# Designing a nanobody against a bacterial heavy metal sensor kinase

The surface covered by the nanobody combines strands, short helices and loops, and mixes charged and polar side chains with hydrophobic ones. It belongs to a bacterial heavy metal sensor histidine kinase, possibly a single domain of that protein.

Target: MQKLTIQWQRLLNDKNQTCPRCSETGETVNTGVLKLKNALAELGIEVELIQKAIDFSVFENNPLQSNSILINGKLLEDWIGGETGKSKCCDVCGDSECRTISFGENTFESIPENLIIKAGLLAAAELIEN

Starting nanobody: QVQLVESGGGLVQAGGSLRLSCAASGLTLSTYTVGWFRQAPGKEREFVAAIEGDVFTYYADSVKGRFTISRDNSKNTQYLQMNSLKPEDTAVYYCAAGRWVNPFRPEYYDYWGQGTQVTVSS

Backbone model:
């Protein structure tokens, strides 16, 4: 059975708190992955969700790793032809800026479910090719 | 059975270059954090470089600008390109992989290779 691995990571502080944009993305990741699991099961593709907490040492080194989604190791933005950006973040992140995604004429601080599903389907198509 | 096998070590003159390889079997590197650590005789194992997915890279200050970590997912192999080598880079270099890890500390890596010796002569 071929595997589609979706990894979402976000900063958690020492109080296990994350920023609102990450919380919203967590909700859309869960619903989007469930839909992908159901849709792809009939094609012999197993969808695995990995949720990873990164700490401040990782965040300070690369703030844009927080709230990123990797599908089989490749960024969601790269699957759909979008771009990574940044915007002013919340108190959890201190003075750092946090990840955004631009796609078409829109910029998103939280990753919407439809982009997660789109990226997952594009990655699934690549698996079927092989 | 997970295996990580390093290769590419050897003896090189100061200022030279080497490329280390880490070939994996029993796991798919693209979904792991892959790190390189090194240990000189009588010293503790120290962080060198790490890569998360195809995207996020990290380097120790002592190697930044000289070493480049990369990955070839089609060969399930990770590389460490080491340029401008110095005698102080002499060490055994270890490849490591983990899934739920902080990339800087060895306790967060689950799988380790046996190491490959790099010796830089003056």
């Amino acid at each position: 059975m071929q595997k589609l691995t979706i990894q979402w990571q976000r900063l958690l502080n020492d109080k296990n708190q994350t920023c609102p944009r990450c919380s919203e993305t967590g909700e859309t990741v869960n619903t989007g992955v469930l839909k992908l699991k159901n849709a792809l099961a009939e094609l012999g593709i197993e969808v695995e969700l990995i949720q990873k907490a990164i700490d401040f040492s990782v965040f300070e080194n690369n703030p844009l790793q927080s709230n990123s989604i990797l599908i089989n190791g490749k960024l969601l933005e790269d699957w759909i032809g979008g771009e990574t950006g940044k915007s002013k973040c919340c108190d959890v992140c201190g003075d750092s800026e946090c990840r955004t995604i631009s796609f078409g004429e829109n910029t998103f601080e939280s990753i919407p479910e439809n982009l997660i599903i789109k990226a997952g389907l594009l990655a699934a198509a690549e698996l079927i090719e092989n | 059975q997970v295996q990580l096998v390093e290769s590419g070590g050897g003896l090189v003159q100061a200022g030279g270059s080497l490329r280390l390889s880490c070939a994996a079997s029993g796991l798919t590197l693209s979904t792991y954090t892959v790190g390189w650590f090194r240990q000189a005789p009588g010293k503790e194992r120290e962080f060198v470089a790490a890569i998360e997915g195809d995207v996020f890279t990290y380097y120790a200050d002592s190697v930044k600008g000289r070493f480049t970590i990369s990955r070839d997912n089609s060969k399930n192999t990770q590389y460490l390109q080491m340029n401008s080598l110095k005698p102080e880079d002499t060490a055994v270099y270890y490849c490591a992989a983990g899934r739920w890890v902080n990339p800087f500390r060895p306790e967060y890596y689950d799988y380790w290779g046996q190491g490959t010796q790099v010796t830089v002569s003056s």

All structures and binding effects here are computed, and none of the designs has been made or assayed. Numbering is sequential along each chain, not by an antibody scheme. Each round alters the baseline, the best nanobody so far.

## CDR2 and CDR3 contacts

Q: What do V55K in CDR2 and W100E in CDR3 do together?

A: The modelled interaction gets much stronger, and both substitutions enter the baseline. Val55 rests against the target's Leu75, whereas Lys55 forms a salt bridge with its Asp78. Trp100 only grazes the target's Lys52, while Glu100 makes a backbone hydrogen bond to it. Both substitutions plausibly suit these charged surroundings, but their contributions cannot be separated.

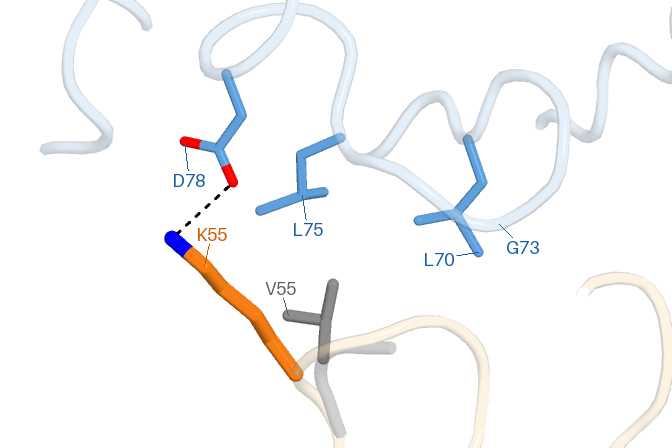
V55K beside target Leu70, Gly73, Leu75 and Asp78, with the old side chain gray, the new one orange and target residues blue. Here and below, any dashes link polar atoms that lie close in one sampled model; the discussion ignores those that don't recur across predictions.

Q: How does R99L in CDR3 fare?

A: It is expected to reduce affinity sharply and is dropped. Arg99 pairs with the target's Glu48 and lies against its Ile50. Leucine, shorter and uncharged, forfeits the salt bridge and merely brushes Ile50 and Gln7, suggesting that this spot needs both reach and positive charge.

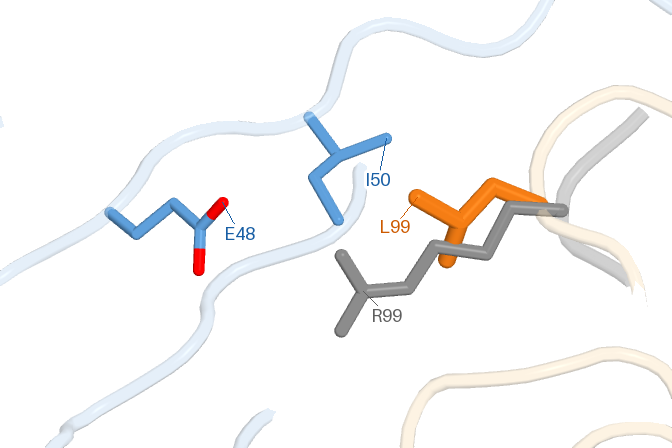
R99L with target Glu48 and Ile50.

Q: What follows from combining E100W and P103L in CDR3?

A: The nanobody is far less likely to bind, by the model, so the baseline stands. Glu100's backbone bond to target Lys52 and Pro103's slight contact with target Val58 have no clear replacements, because the variant cannot be placed reliably. Added bulk may be responsible, though neither substitution is isolated.

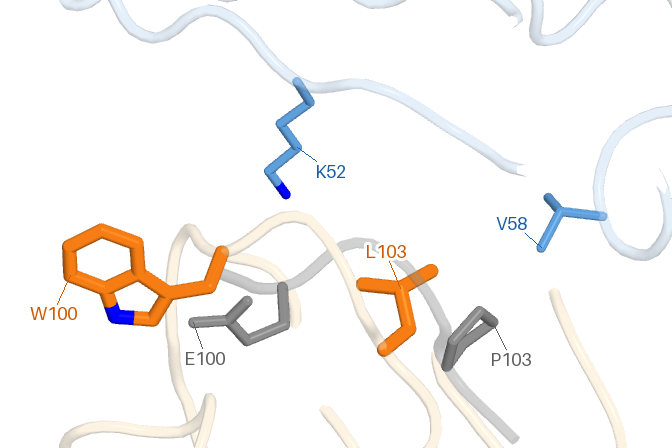
E100W and P103L with target Lys52 and Val58.

Q: And P103S alone?

A: The predicted effect is positive, and Ser103 is kept. Where proline hardly meets the target's Val58, serine hydrogen-bonds to its Asp55. The nanobody's Glu100 and Asn102 also gain backbone bonds to target Ala53, although a few other contacts disappear. A small donor seems to suit the aspartate, and removing proline may let the loop settle along the strand.

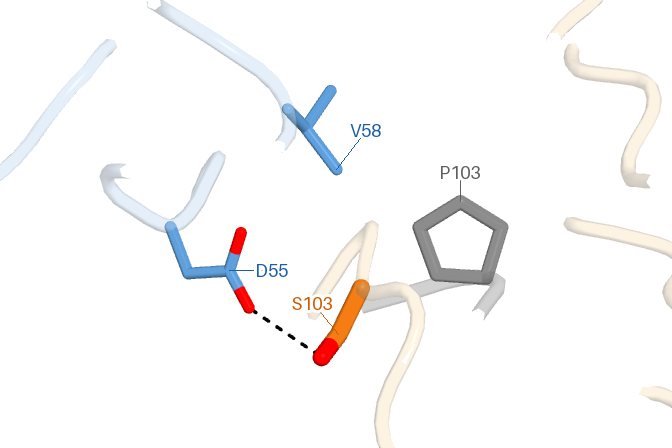
P103S with target Asp55 and Val58.

## Around CDR2

Q: What happens with G53P and F56L, both in CDR2?

A: The modelled interaction gets much weaker, and neither is retained. In the baseline, Gly53 sits lightly by the target's Leu70 and Gly73, while Phe56 packs against its Gln65, Ser68 and Leu75. The variant has no dependable bound arrangement. Proline could distort the loop, or leucine could underfill the ring's space.

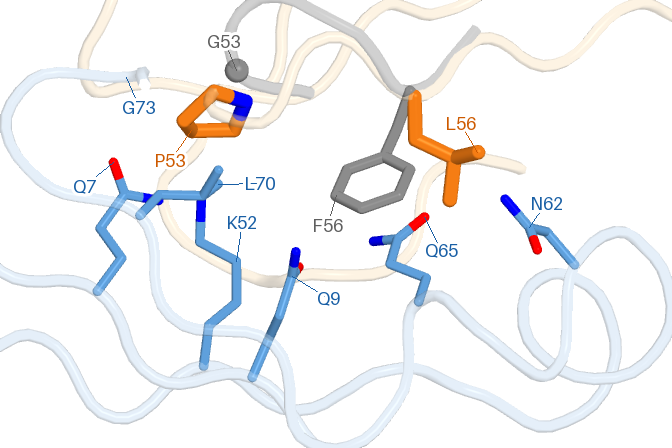
G53P and F56L, overlaid on the earlier design's pose, near target Gln65, Leu70 and Gly73.

Q: What about E52S in CDR2 with F104Y in CDR3?

A: The predicted effect is strongly negative, leaving the baseline unchanged. The nanobody's Glu52 forms a salt bridge with target Lys52, hydrogen-bonds to Gln7 and touches Gln9. Its Phe104 lies on the target's helical Ser57, Val58 and Asn61. The variant's position is uncertain, and either the lost charge or the added tyrosine hydroxyl could be at fault.

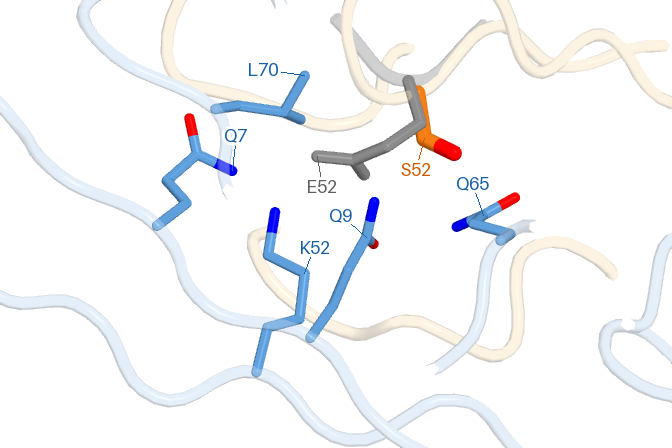
E52S, overlaid on the earlier design's pose, near target Gln7, Gln9 and Lys52.

Q: What does E52G do by itself?

A: By the model, binding becomes far less likely, and Glu52 stays. No convincing complex emerges. Glycine has no side chain to offer the target's Lys52, Gln7 or Gln9, so the carboxylate's polar network probably helps anchor CDR2, though added flexibility may also matter.

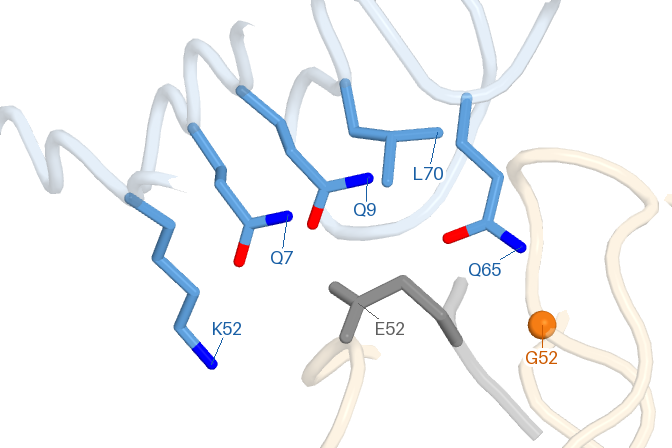
E52G with target Gln7, Gln9 and Lys52.

Q: How does D54E in CDR2 compare?

A: Predicted affinity is essentially unchanged, so Asp54 remains. Both residues bond backbone to backbone with the target's Gly73. The longer glutamate also packs against target Lys74 but brings its negative charge near Asp78, and these effects may cancel.

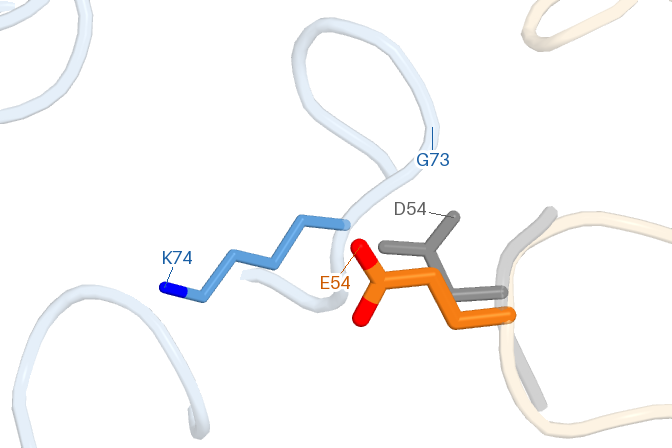
D54E with target Gly73 and Lys74.

Q: What is the effect of Y58W in CDR2?

A: It is expected to enhance affinity, and Trp58 joins the baseline. Tyr58 touches the target's Val58, Asn61, Asn62 and Gln65, hydrogen-bonding to the last, while tryptophan keeps only the Val58 contact. These local contacts do not explain the gain.

Shifts elsewhere might contribute. The nanobody's Thr31 gains a backbone bond to target Gln7, its Lys55 settles against Leu75, and its Glu52 switches from Gln7 to Gln9, although CDR3 loses some packing.

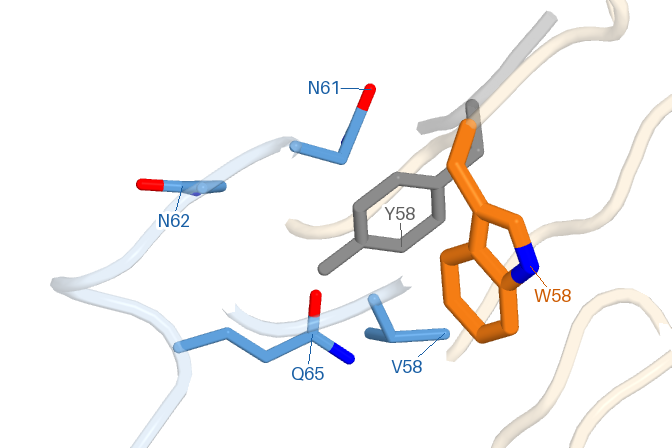
Y58W with target Val58, Asn61, Asn62 and Gln65.

## Facing the target's loops and their neighbors

Q: How does CDR3 respond to S103Y?

A: The modelled interaction weakens greatly, and serine is retained. Tyrosine packs against the target's Val58 but gives up the hydrogen bond to Asp55. Nearby bonds also go, from the nanobody's Glu100 to target Ala53 and from its Asn102 to Gln9. The ring presumably carries the hydroxyl too far out to stand in for serine's.

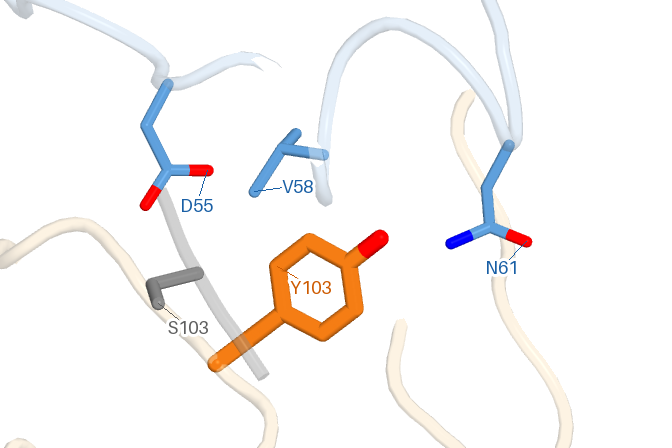
S103Y with target Asp55, Val58 and Asn61.

Q: What does D54Y bring to CDR2?

A: A large loss of affinity is predicted, so the baseline holds. Tyrosine lies against the target's Gly73 and Lys74, but the backbone bond to Gly73 disappears, as does the contact between the nanobody's Lys55 and target Leu75. Since glutamate keeps that bond and is tolerated, the ring may be displacing the loop.

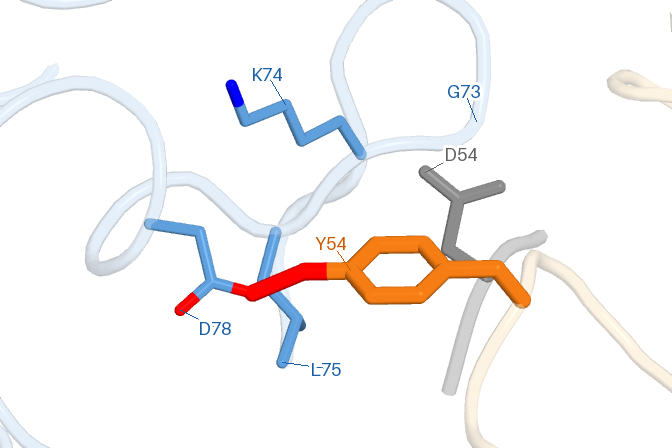
D54Y with target Gly73, Lys74, Leu75 and Asp78.

Q: What is the outcome of S103K?

A: This variant is much less likely to bind, by the model, and is set aside. Lysine could in principle replace serine's hydrogen bond to target Asp55 with a salt bridge, yet no trustworthy placement is found. Its length may outweigh the complementary charge.

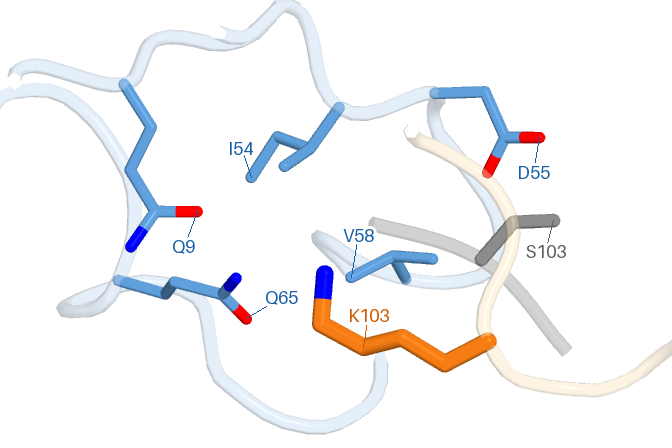
S103K with target Ile54, Asp55 and Val58.

Q: Where does F56Y in CDR2 lead?

A: The predicted effect is heavily negative, and Phe56 stays. Phenylalanine now nestles among the target's Gln65, Ser68, Leu70 and Leu75, whereas the tyrosine variant has no well-defined complex. The only addition is a hydroxyl, which may be crowded or left without a partner in this partly hydrophobic site.

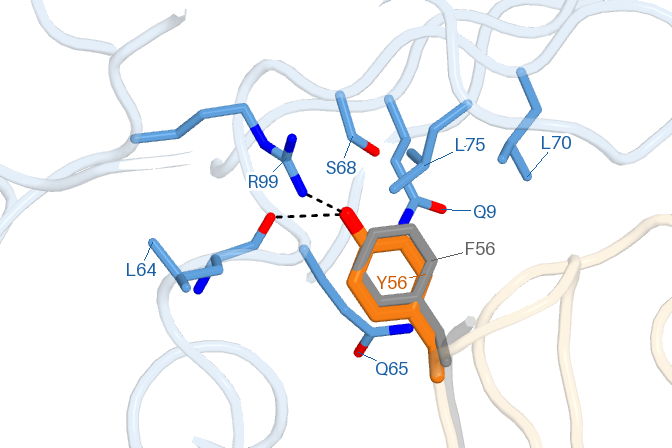
F56Y with target Gln65, Ser68, Leu70 and Leu75.

Q: What happens with S103A?

A: It is expected to reduce affinity substantially and is not adopted. Alanine cannot hydrogen-bond through its side chain to target Asp55 and scarcely reaches Val58. The backbone bond from the nanobody's Glu100 to target Ala53 is lost too. Smallness alone appears insufficient: the other residues tried here all lack serine's short-reaching hydroxyl.

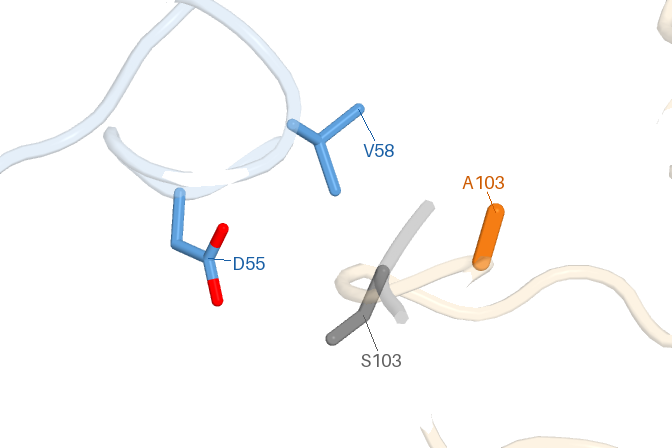
S103A with target Asp55 and Val58.

## CDR1 and the target's strands

Q: How does T33N in CDR1 turn out?

A: The modelled interaction becomes far weaker, so threonine stays. Thr33 hydrogen-bonds to the target's Lys52, which also pairs with the nanobody's Glu52. Asparagine can accept hydrogen bonds too, but the variant's binding mode is unresolved, hinting that side-chain shape matters as well as polarity.

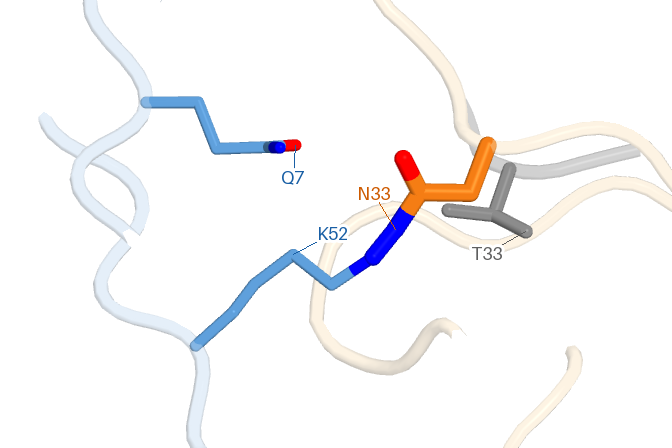
T33N with target Gln7 and Lys52.

## The whole interface

The best design carries V55K, Y58W, W100E and P103S. Its interface is confidently modelled, and it is predicted to be far more likely to bind than the starting nanobody.

Final nanobody: QVQLVESGGGLVQAGGSLRLSCAASGLTLSTYTVGWFRQAPGKEREFVAAIEGDKFTWYADSVKGRFTISRDNSKNTQYLQMNSLKPEDTAVYYCAAGREVNSFRPEYYDYWGQGTQVTVSS

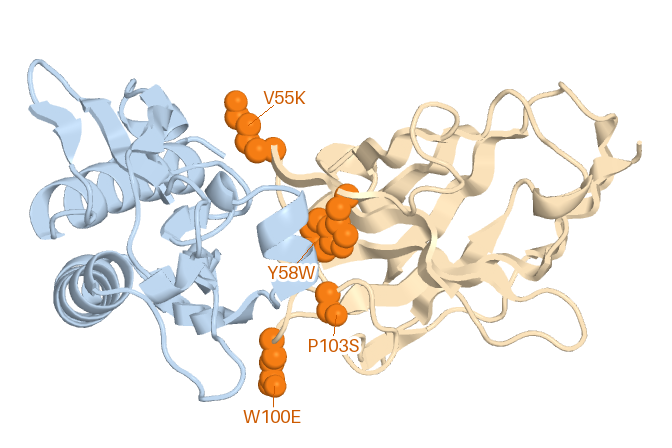
The final complex, with the target pale blue, the nanobody pale orange and side chains that differ from the start as orange spheres.

The predictions favor precise polar partners for this target's charges: nanobody Glu52 and Thr33 for its Lys52, Arg99 for its Glu48, and the short hydroxyl of Ser103 for its Asp55. Lys55, opposite target Asp78, and Glu100 are supported only as a pair.

They also favor nanobody Phe56 against the target's Leu70 and Leu75, and Trp58 against its Val58. Phe104 packs on the same helix but is never varied alone. Backbone bonds complete the interface, from CDR3 to target Ala53 and Asp55, and from nanobody position 54, where either acidic residue serves, to target Gly73.

On the nanobody, the predictions argue against stripping away the charged side chains at 52 or 99, placing tyrosine at 54 or 56, using asparagine at 33, and enlarging Ser103 or removing its hydroxyl.